# Designing an antibody Fv against ribosomal protein uL29

A glutamate sits amid leucine, isoleucine and valine side chains on the helical surface of the target, the large ribosomal subunit protein uL29 from Metallosphaera tengchongensis. The binder is an antibody Fv. Every structure and binding outcome here comes from prediction, and none from measurement.

Target sequence: MKSRDHHRGRRAVSKLSKELRNKSDEELKKRLEELEADLIKNRAEARMGTLKNTSLIRNKRKEVAKILTIMGERKRSKRQST

Starting design: VH: EVQLQQSGAELVKPGASVKLSCKASGYTSRYYYIHWVKQRPGRGLEWIGRILPFLGLTKYNEKFKSKATLTVDKPSSTAYMQLSSLTSEDSAVYYCAREHFLGDPTFDYWGQGTTLTVSS VL: QAVVTQESALTTSPGETVTLTCRSSTGAVLDGNDVNWVQEKPDHLFTGLIGGTSNRLPGVPARFSGSLIGNKAALTITGAQTEDEAIYFCALYISNLWVFGGGTKLTVL

The predicted pose of the binder on its target:
């Protein structure tokens, strides 16, 4: 559930999060660029009334946040290693 | 509250390099690009590129890819643009502008501009 | 390379409605081009007005509105005021690049 007591809840980290953590920084950068383009397109579709499901936009924003978190963690880890 | 404070005017010689700065304050930078834009009199605006300060990720207009290098110093919340091999064509006012990465692409806050003069 | 074209100059009077346009060399301007309008006042004072074709930024007066008209983006000032005398730039997102227009100098007499 919330945080700490039974870390088996950490397997509730989505399949997407696991997949993202297996990607290189370069692959994550490429995915960020794709998500940016998709969000621009989806917002334009929403303005035209041709995108009914706003969950698409929300889900892509969540993916961006996960990628930024992963890359930020890696950047901090790199400062401590070679 | 939100401010983009740019460095002061520069007078430089052809062939030199210069580094212009844009200090951001009043917000957290995690989801914001800093864009750089060139203005010459009578020639409108030209988009140079942008950087995501949180990760240092850059994107350039191909026209400027060999001229400009965008960097950031995260502790000071300062974005930099280095211009190399300066010529008179680089004399211009240079602006930084903010855009929310996750929102509608909007250039909401602009710096005051830095005037660069390249003369012999 | 894409070119974005604006009227070089327009003149209006206080209280009048004026429309500035923004055209793309690549075709019709669409919502996917994420039209931005930016105002430049004397001494290089830049202020964002509109993003996403029609979304006014916070603090922007309601007399400013953005739209798509025909194949172009448009900035309409309904009831122009003397302080609206400025240069107005549009920016379009085209082929993963931002392209600015040449700017329209609006004179309010």

Numbering runs sequentially along each chain, without an antibody numbering scheme. Binder residues carry VH or VL, and unprefixed residues belong to the target.

In the starting model, that glutamate, E36, forms a salt bridge with VH R50 and a hydrogen bond with VH Y33, while the like-charged VH E99 lies close by. VH R30, VH Y31, VH F54 and VH L55 gather around L68. CDR-H3 reaches V64, I40 and the arginines R43, R47 and R61, and the light chain meets I40, A44 and R47. Each round alters the parent, meaning the best design so far.

## Round 1: VL G32->L

In comparison to the parent, the binder carrying VL G32->L shows a predicted gain in affinity. This CDR-L1 position only grazes I40 and A44 as either glycine or leucine, and VH F101 loses its packing on target L32 and E36. The contacts do not explain the gain, though replacing glycine may steady the loop. The change is carried forward.

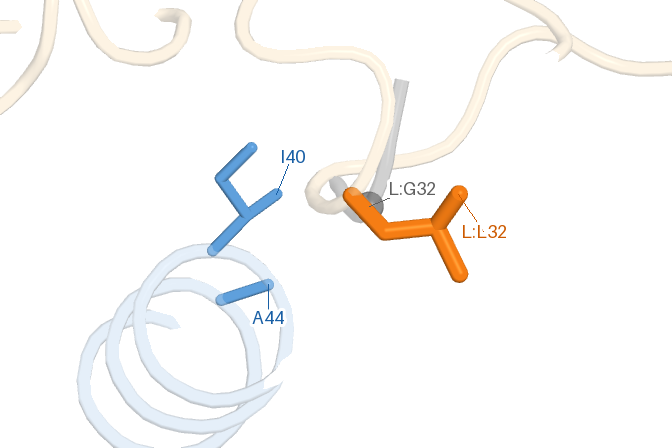
VL G32->L beside target I40 and A44, with the old side chain in gray, the new one in orange and target residues in blue. These views use one predicted model apiece and draw its polar contacts as dashes; the discussion ignores those that don't recur across predictions.

## Round 2: VH L57->Q

Computationally, the binder carrying VH L57->Q binds less favorably than the parent. The CDR-H2 leucine packs against K29, whereas glutamine merely brushes K29, target L32 and E33. A polar amide probably suits the aliphatic stem of the lysine less well, and a new backbone hydrogen bond from VH L55 to K75 does not compensate. The leucine stays.

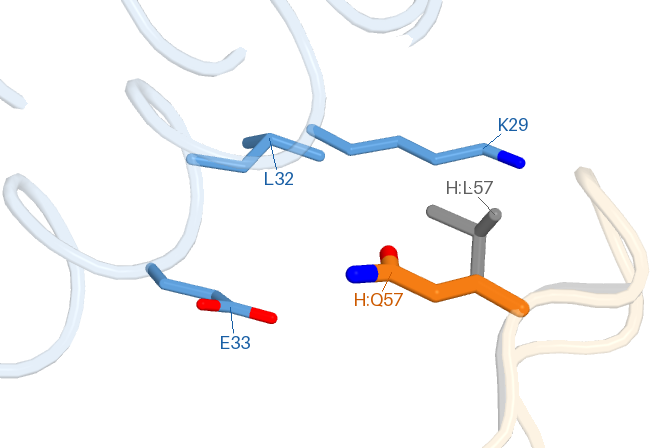
VH L57->Q with target K29, L32 and E33.

## Round 3: VH Y33->H / VH L52->I

VH Y33->H / VH L52->I is predicted to make the binder far less potent than the parent. The CDR-H1 tyrosine packs on E36 and hydrogen-bonds to it, while the CDR-H2 leucine lies at the fringe of L68. The variant cannot be placed reliably, so its contacts are unknown and neither change can be singled out. Both are dropped.

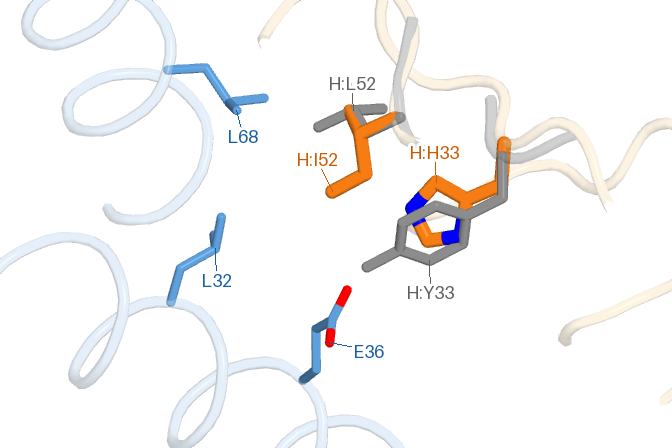
VH Y33->H / VH L52->I with target L32, E36 and L68.

## Round 4: VH L52->D / VH L57->E

Against the parent, the binder carrying VH L52->D / VH L57->E shows a large loss of predicted affinity. Acids replace the leucines next to L68 and K29, and no trustworthy pose emerges. Carboxylates are costly to shield from water, which may matter beside hydrophobic L68, but their separate effects are unknown. The parent stands.

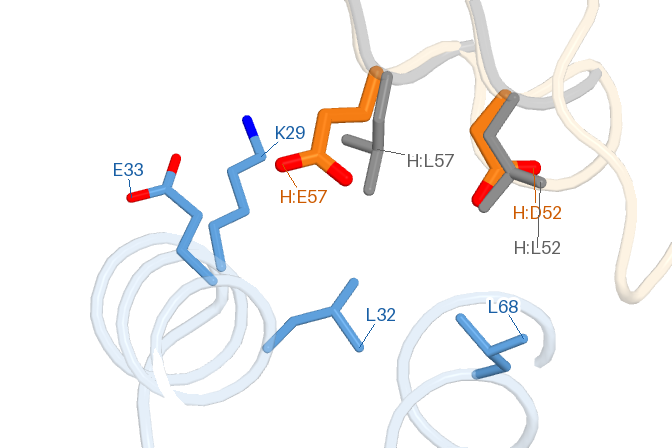
VH L52->D / VH L57->E, laid onto the parent's pose, with target K29, L32, E33 and L68.

## Round 5: VL Y93->L

Computationally, the binder carrying VL Y93->L binds comparably to the parent. Leucine at this CDR-L3 position packs on I40 as tyrosine does, suggesting that the contact needs hydrophobic surface more than a ring or hydroxyl. A backbone hydrogen bond from VL G52 to R47 disappears at no evident cost. The tyrosine is retained.

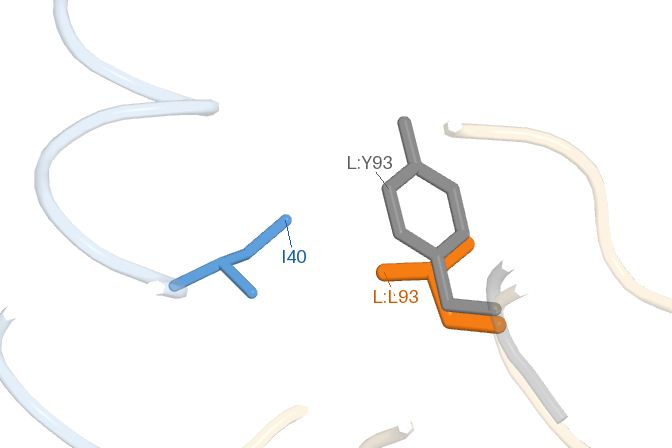
VL Y93->L against target I40.

## Round 6: VH R30->M / VH Y33->H

VH R30->M / VH Y33->H is expected to leave the binder about as potent as the parent. In CDR-H1, methionine preserves the arginine's packing on L68 but gives up its hydrogen bonds to T69 and the A65 backbone. Histidine only skims E36, while VH F101 regains packing there and VH L55 bonds to K75 through its backbone.

The lost hydrogen bonds thus look dispensable in this combination. Since the histidine is tolerated here, suspicion for round 3 shifts toward VH L52->I, which is not tested alone. Neither change is adopted.

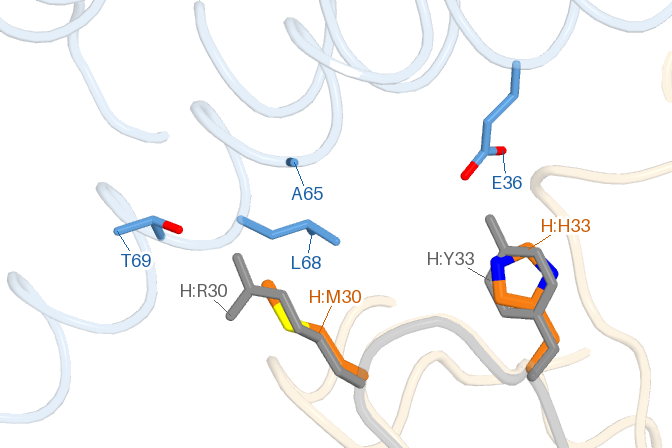
VH R30->M / VH Y33->H with target E36, A65, L68 and T69.

## Round 7: VL N96->K

Compared with the parent, the binder carrying VL N96->K gains predicted affinity. The CDR-L3 asparagine has no persistent target contact, and the longer lysine just reaches A37. Elsewhere VH L57 picks up packing on M71, and VH D104 loses its salt bridge to R47. A positive charge may suit the acidic stretch around E33 and E36, although the lysine forms no salt bridge. This variant becomes the parent.

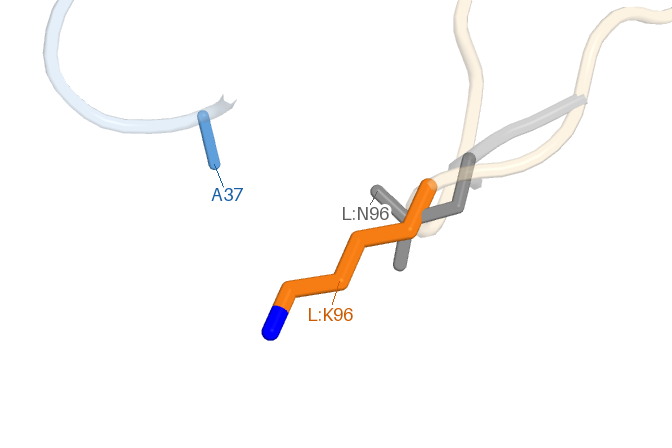
VL N96->K near target A37.

## Round 8: VH F101->H

Computationally, the binder carrying VH F101->H binds much less favorably than the parent. The CDR-H3 phenylalanine rests on V64. Histidine instead packs on E36 and hydrogen-bonds to it, and VH R30 loses its packing on L68. The likely lesson is that a new polar bond does not repay the loss of hydrophobic cover over V64 and L68. The phenylalanine stays.

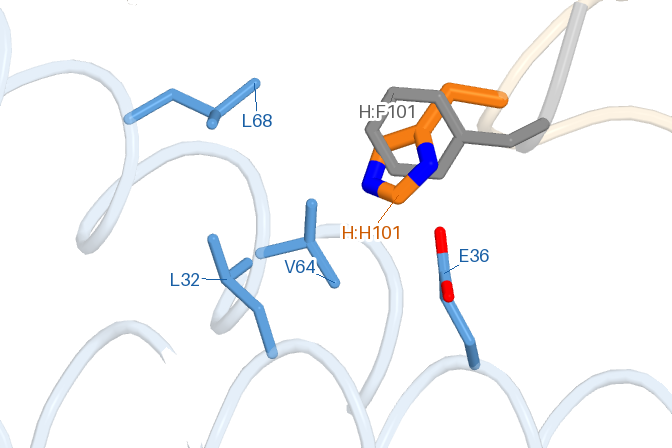
VH F101->H among target L32, E36, V64 and L68.

## Round 9: VH R30->V

VH R30->V is predicted to render the binder far less potent than the parent. Valine keeps none of the arginine's contacts with A65, L68 and T69, and gains at K75 and R47 by other binder residues do not rescue it. Methionine, tolerated in round 6, also lacks the hydrogen bonds but still reaches L68, so length and packing seem to be what this position needs. The change is discarded.

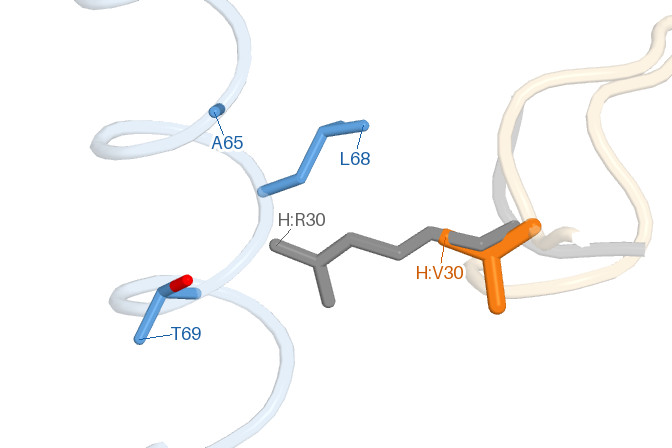
VH R30->V with target A65, L68 and T69.

## Round 10: VH Y31->F / VH R50->I

Relative to the parent, the binder carrying VH Y31->F / VH R50->I shows a steep drop in predicted affinity. The CDR-H1 tyrosine packs on L68, the CDR-H2 arginine pairs with E36, and the variant has no dependable pose. Phenylalanine retains the ring whereas isoleucine removes the charge, making the arginine the likelier, though unproven, source of the loss. Neither change is kept.

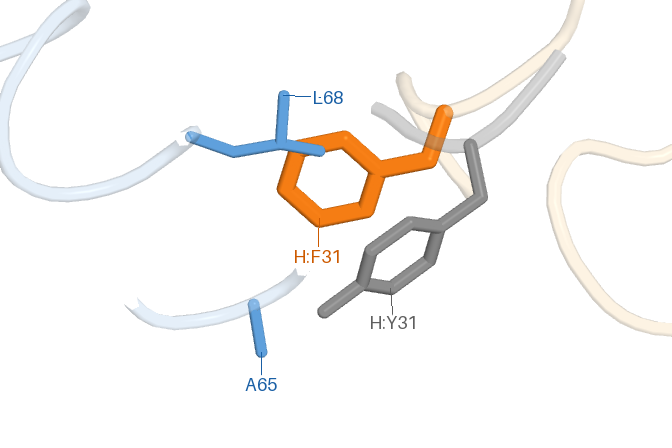
VH Y31->F, laid onto the parent's pose, with target A65 and L68.

## Round 11: VL D34->G

Computationally, the binder carrying VL D34->G binds about as well as the parent. The CDR-L1 aspartate packs on I40, which glycine hardly touches. At R47, VL D31 loses its backbone hydrogen bond while VH D104 recovers its salt bridge. Either these shifts offset each other or the aspartate contributes little. The parent is unchanged.

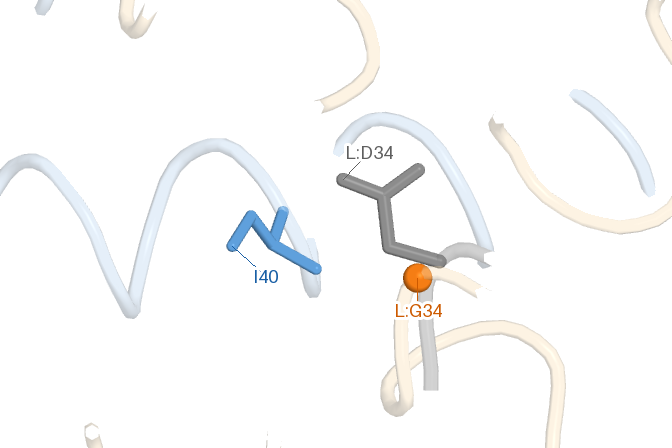
VL D34->G next to target I40.

## Round 12: VH L57->Q

VH L57->Q, tried on the current parent, is predicted to make the binder much less potent. The leucine now packs on both K29 and M71, and glutamine holds only K29. The VH L55 bond to K75 and the VH D104 bridge to R47 return without making up the difference. The penalty exceeds that of round 2, plausibly because there is now a hydrophobic contact with M71 to lose. The leucine remains.

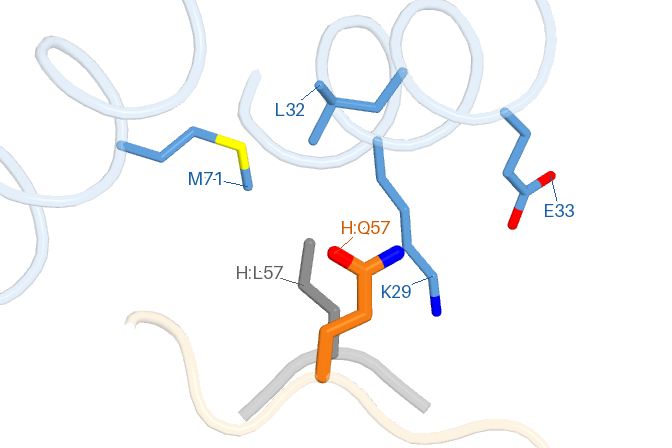
VH L57->Q with target K29, L32, E33 and M71.

## Round 13: VH R50->F / VH G103->W

In comparison to the parent, the binder carrying VH R50->F / VH G103->W shows a large predicted loss of affinity. No reliable pose is found. Phenylalanine cannot form the salt bridge to E36, and tryptophan adds bulk where the CDR-H3 glycine passes by R43 and R61. Either could be responsible, and both are set aside.

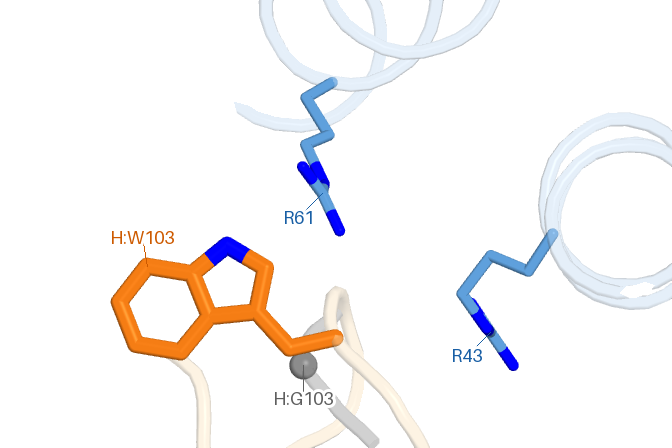
VH G103->W with target R43 and R61.

## Round 14: VH Y31->I / VH R50->H

Computationally, the binder carrying VH Y31->I / VH R50->H binds far less favorably than the parent, and its placement is uncertain. Isoleucine removes the ring that lies on L68, and histidine, short and mostly neutral, is a poor substitute for arginine opposite E36. Three pairs that replace VH R50 share this outcome, which implicates the salt bridge without isolating it. The parent stands.

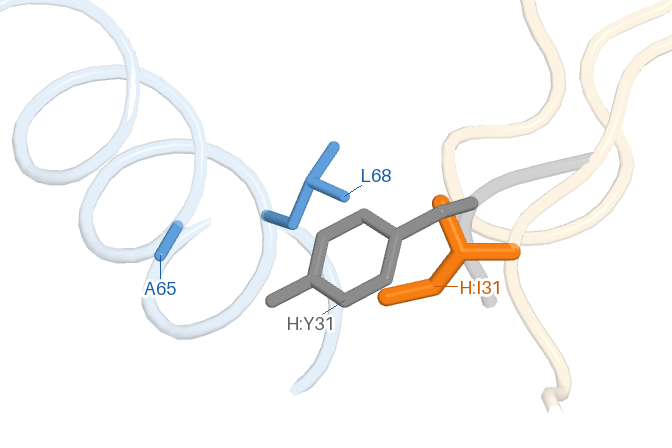
VH Y31->I, laid onto the parent's pose, with target A65 and L68.

## Round 15: VH F54->Y / VH E99->T

VH F54->Y / VH E99->T is predicted to render the binder more potent than the parent. In CDR-H2, tyrosine keeps the phenylalanine's packing on L68 but not on G72. In CDR-H3, threonine makes no lasting target contact, but it removes the negative charge near E36. VH D104 also packs on R43 and bridges to R47. Relief of charge repulsion is a plausible cause, though the credit belongs to the pair. Both changes are carried forward.

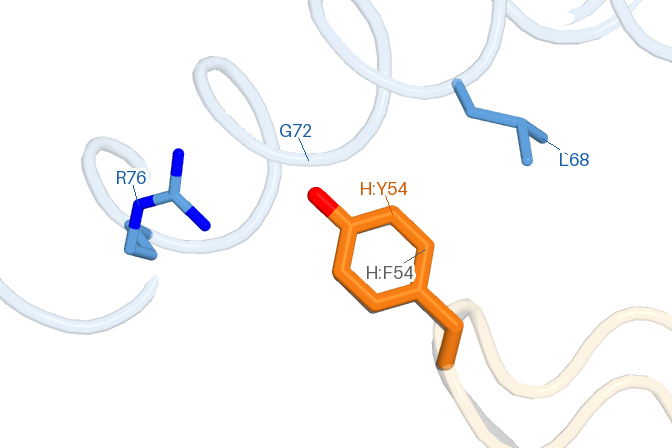
VH F54->Y with target L68, G72 and R76.

## Round 16: VL L32->I

Compared with the parent, the binder carrying VL L32->I shows essentially no change in predicted affinity. Isoleucine exchanges the leucine's glancing contact with I40 and A44 for packing on K41, and VH D104 stops packing on R43. This position appears to accept either isomer, and the leucine is kept.

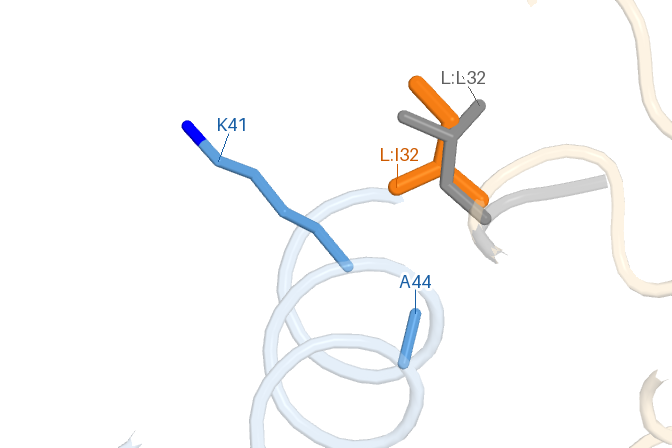
VL L32->I beside target K41 and A44.

## Round 17: VL Y93->V

Computationally, the binder carrying VL Y93->V binds less favorably than the parent. Valine loses the contact with I40, and VH P105 also comes away from it, although VL D34 gains packing there. The VH K59 salt bridge to E33 and the VH D104 packing on R43 vanish too. Since leucine is tolerated in round 5, valine is probably just too short. The tyrosine stays.

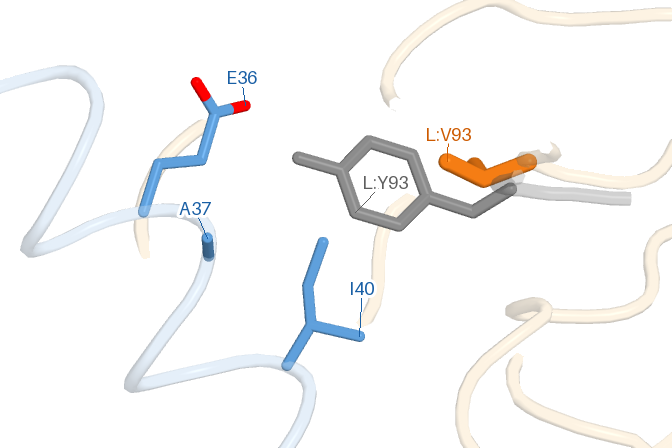
VL Y93->V with target E36, A37 and I40.

## Round 18: VH L52->F

VH L52->F is expected to make the binder less potent than the parent. Phenylalanine packs on L68, which the leucine only brushes, but VH L55 loses L68, VH L57 trades M71 for K29, and VH K59 lets go of E33. A salt bridge gained between VL D34 and R47 does not compensate. The larger ring seems to displace its CDR-H2 neighbors, and the change is dropped.

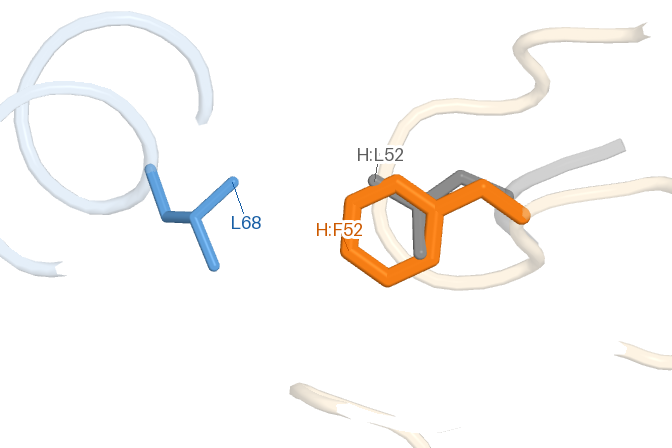
VH L52->F against target L68.

## The resulting design

The best design comes from round 15 and carries VL G32->L / VL N96->K / VH F54->Y / VH E99->T. It is predicted to bind far better than the starting design, and its interface is modelled with confidence.

Final design: VH: EVQLQQSGAELVKPGASVKLSCKASGYTSRYYYIHWVKQRPGRGLEWIGRILPYLGLTKYNEKFKSKATLTVDKPSSTAYMQLSSLTSEDSAVYYCARTHFLGDPTFDYWGQGTTLTVSS VL: QAVVTQESALTTSPGETVTLTCRSSTGAVLDLNDVNWVQEKPDHLFTGLIGGTSNRLPGVPARFSGSLIGNKAALTITGAQTEDEAIYFCALYISKLWVFGGGTKLTVL

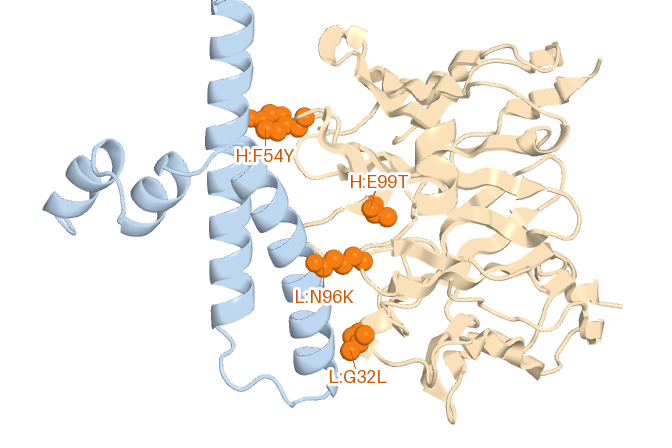
The whole final complex, with the target in pale blue, the binder in pale orange and side chains that differ from the start as orange spheres.

## What this target wants from a binder

The predictions favor hydrophobic cover over V64, L68 and M71. That means phenylalanine at VH 101, leucine at VH 57, and a side chain at VH 30 long enough to reach L68, such as arginine or, in the one pairing tried, methionine. VH Y31, VH Y54 and VH L55 complete the cover, and leucine is the best residue tried at VH 52. At I40, VL 93 needs the reach of tyrosine or leucine.

Around E36, the predictions favor arginine at VH 50 and a neutral residue at VH 99, though both inferences rest on paired changes. Lysine at VL 96 and leucine or isoleucine at VL 32 are also favored, for reasons the contacts leave unclear. The CDR-H3 backbone, VH D104 and VL D31 engage the target's arginines, but the VH D104 bridge to R47 appears in both better and worse variants and is a poor guide on its own.

The predictions argue against polar replacements at VH 57 and VH 101, short side chains at VH 30 and VL 93, extra bulk at VH 52, and an acidic pair at VH 52 and VH 57. They do not favor a new contact that comes at the expense of existing hydrophobic packing.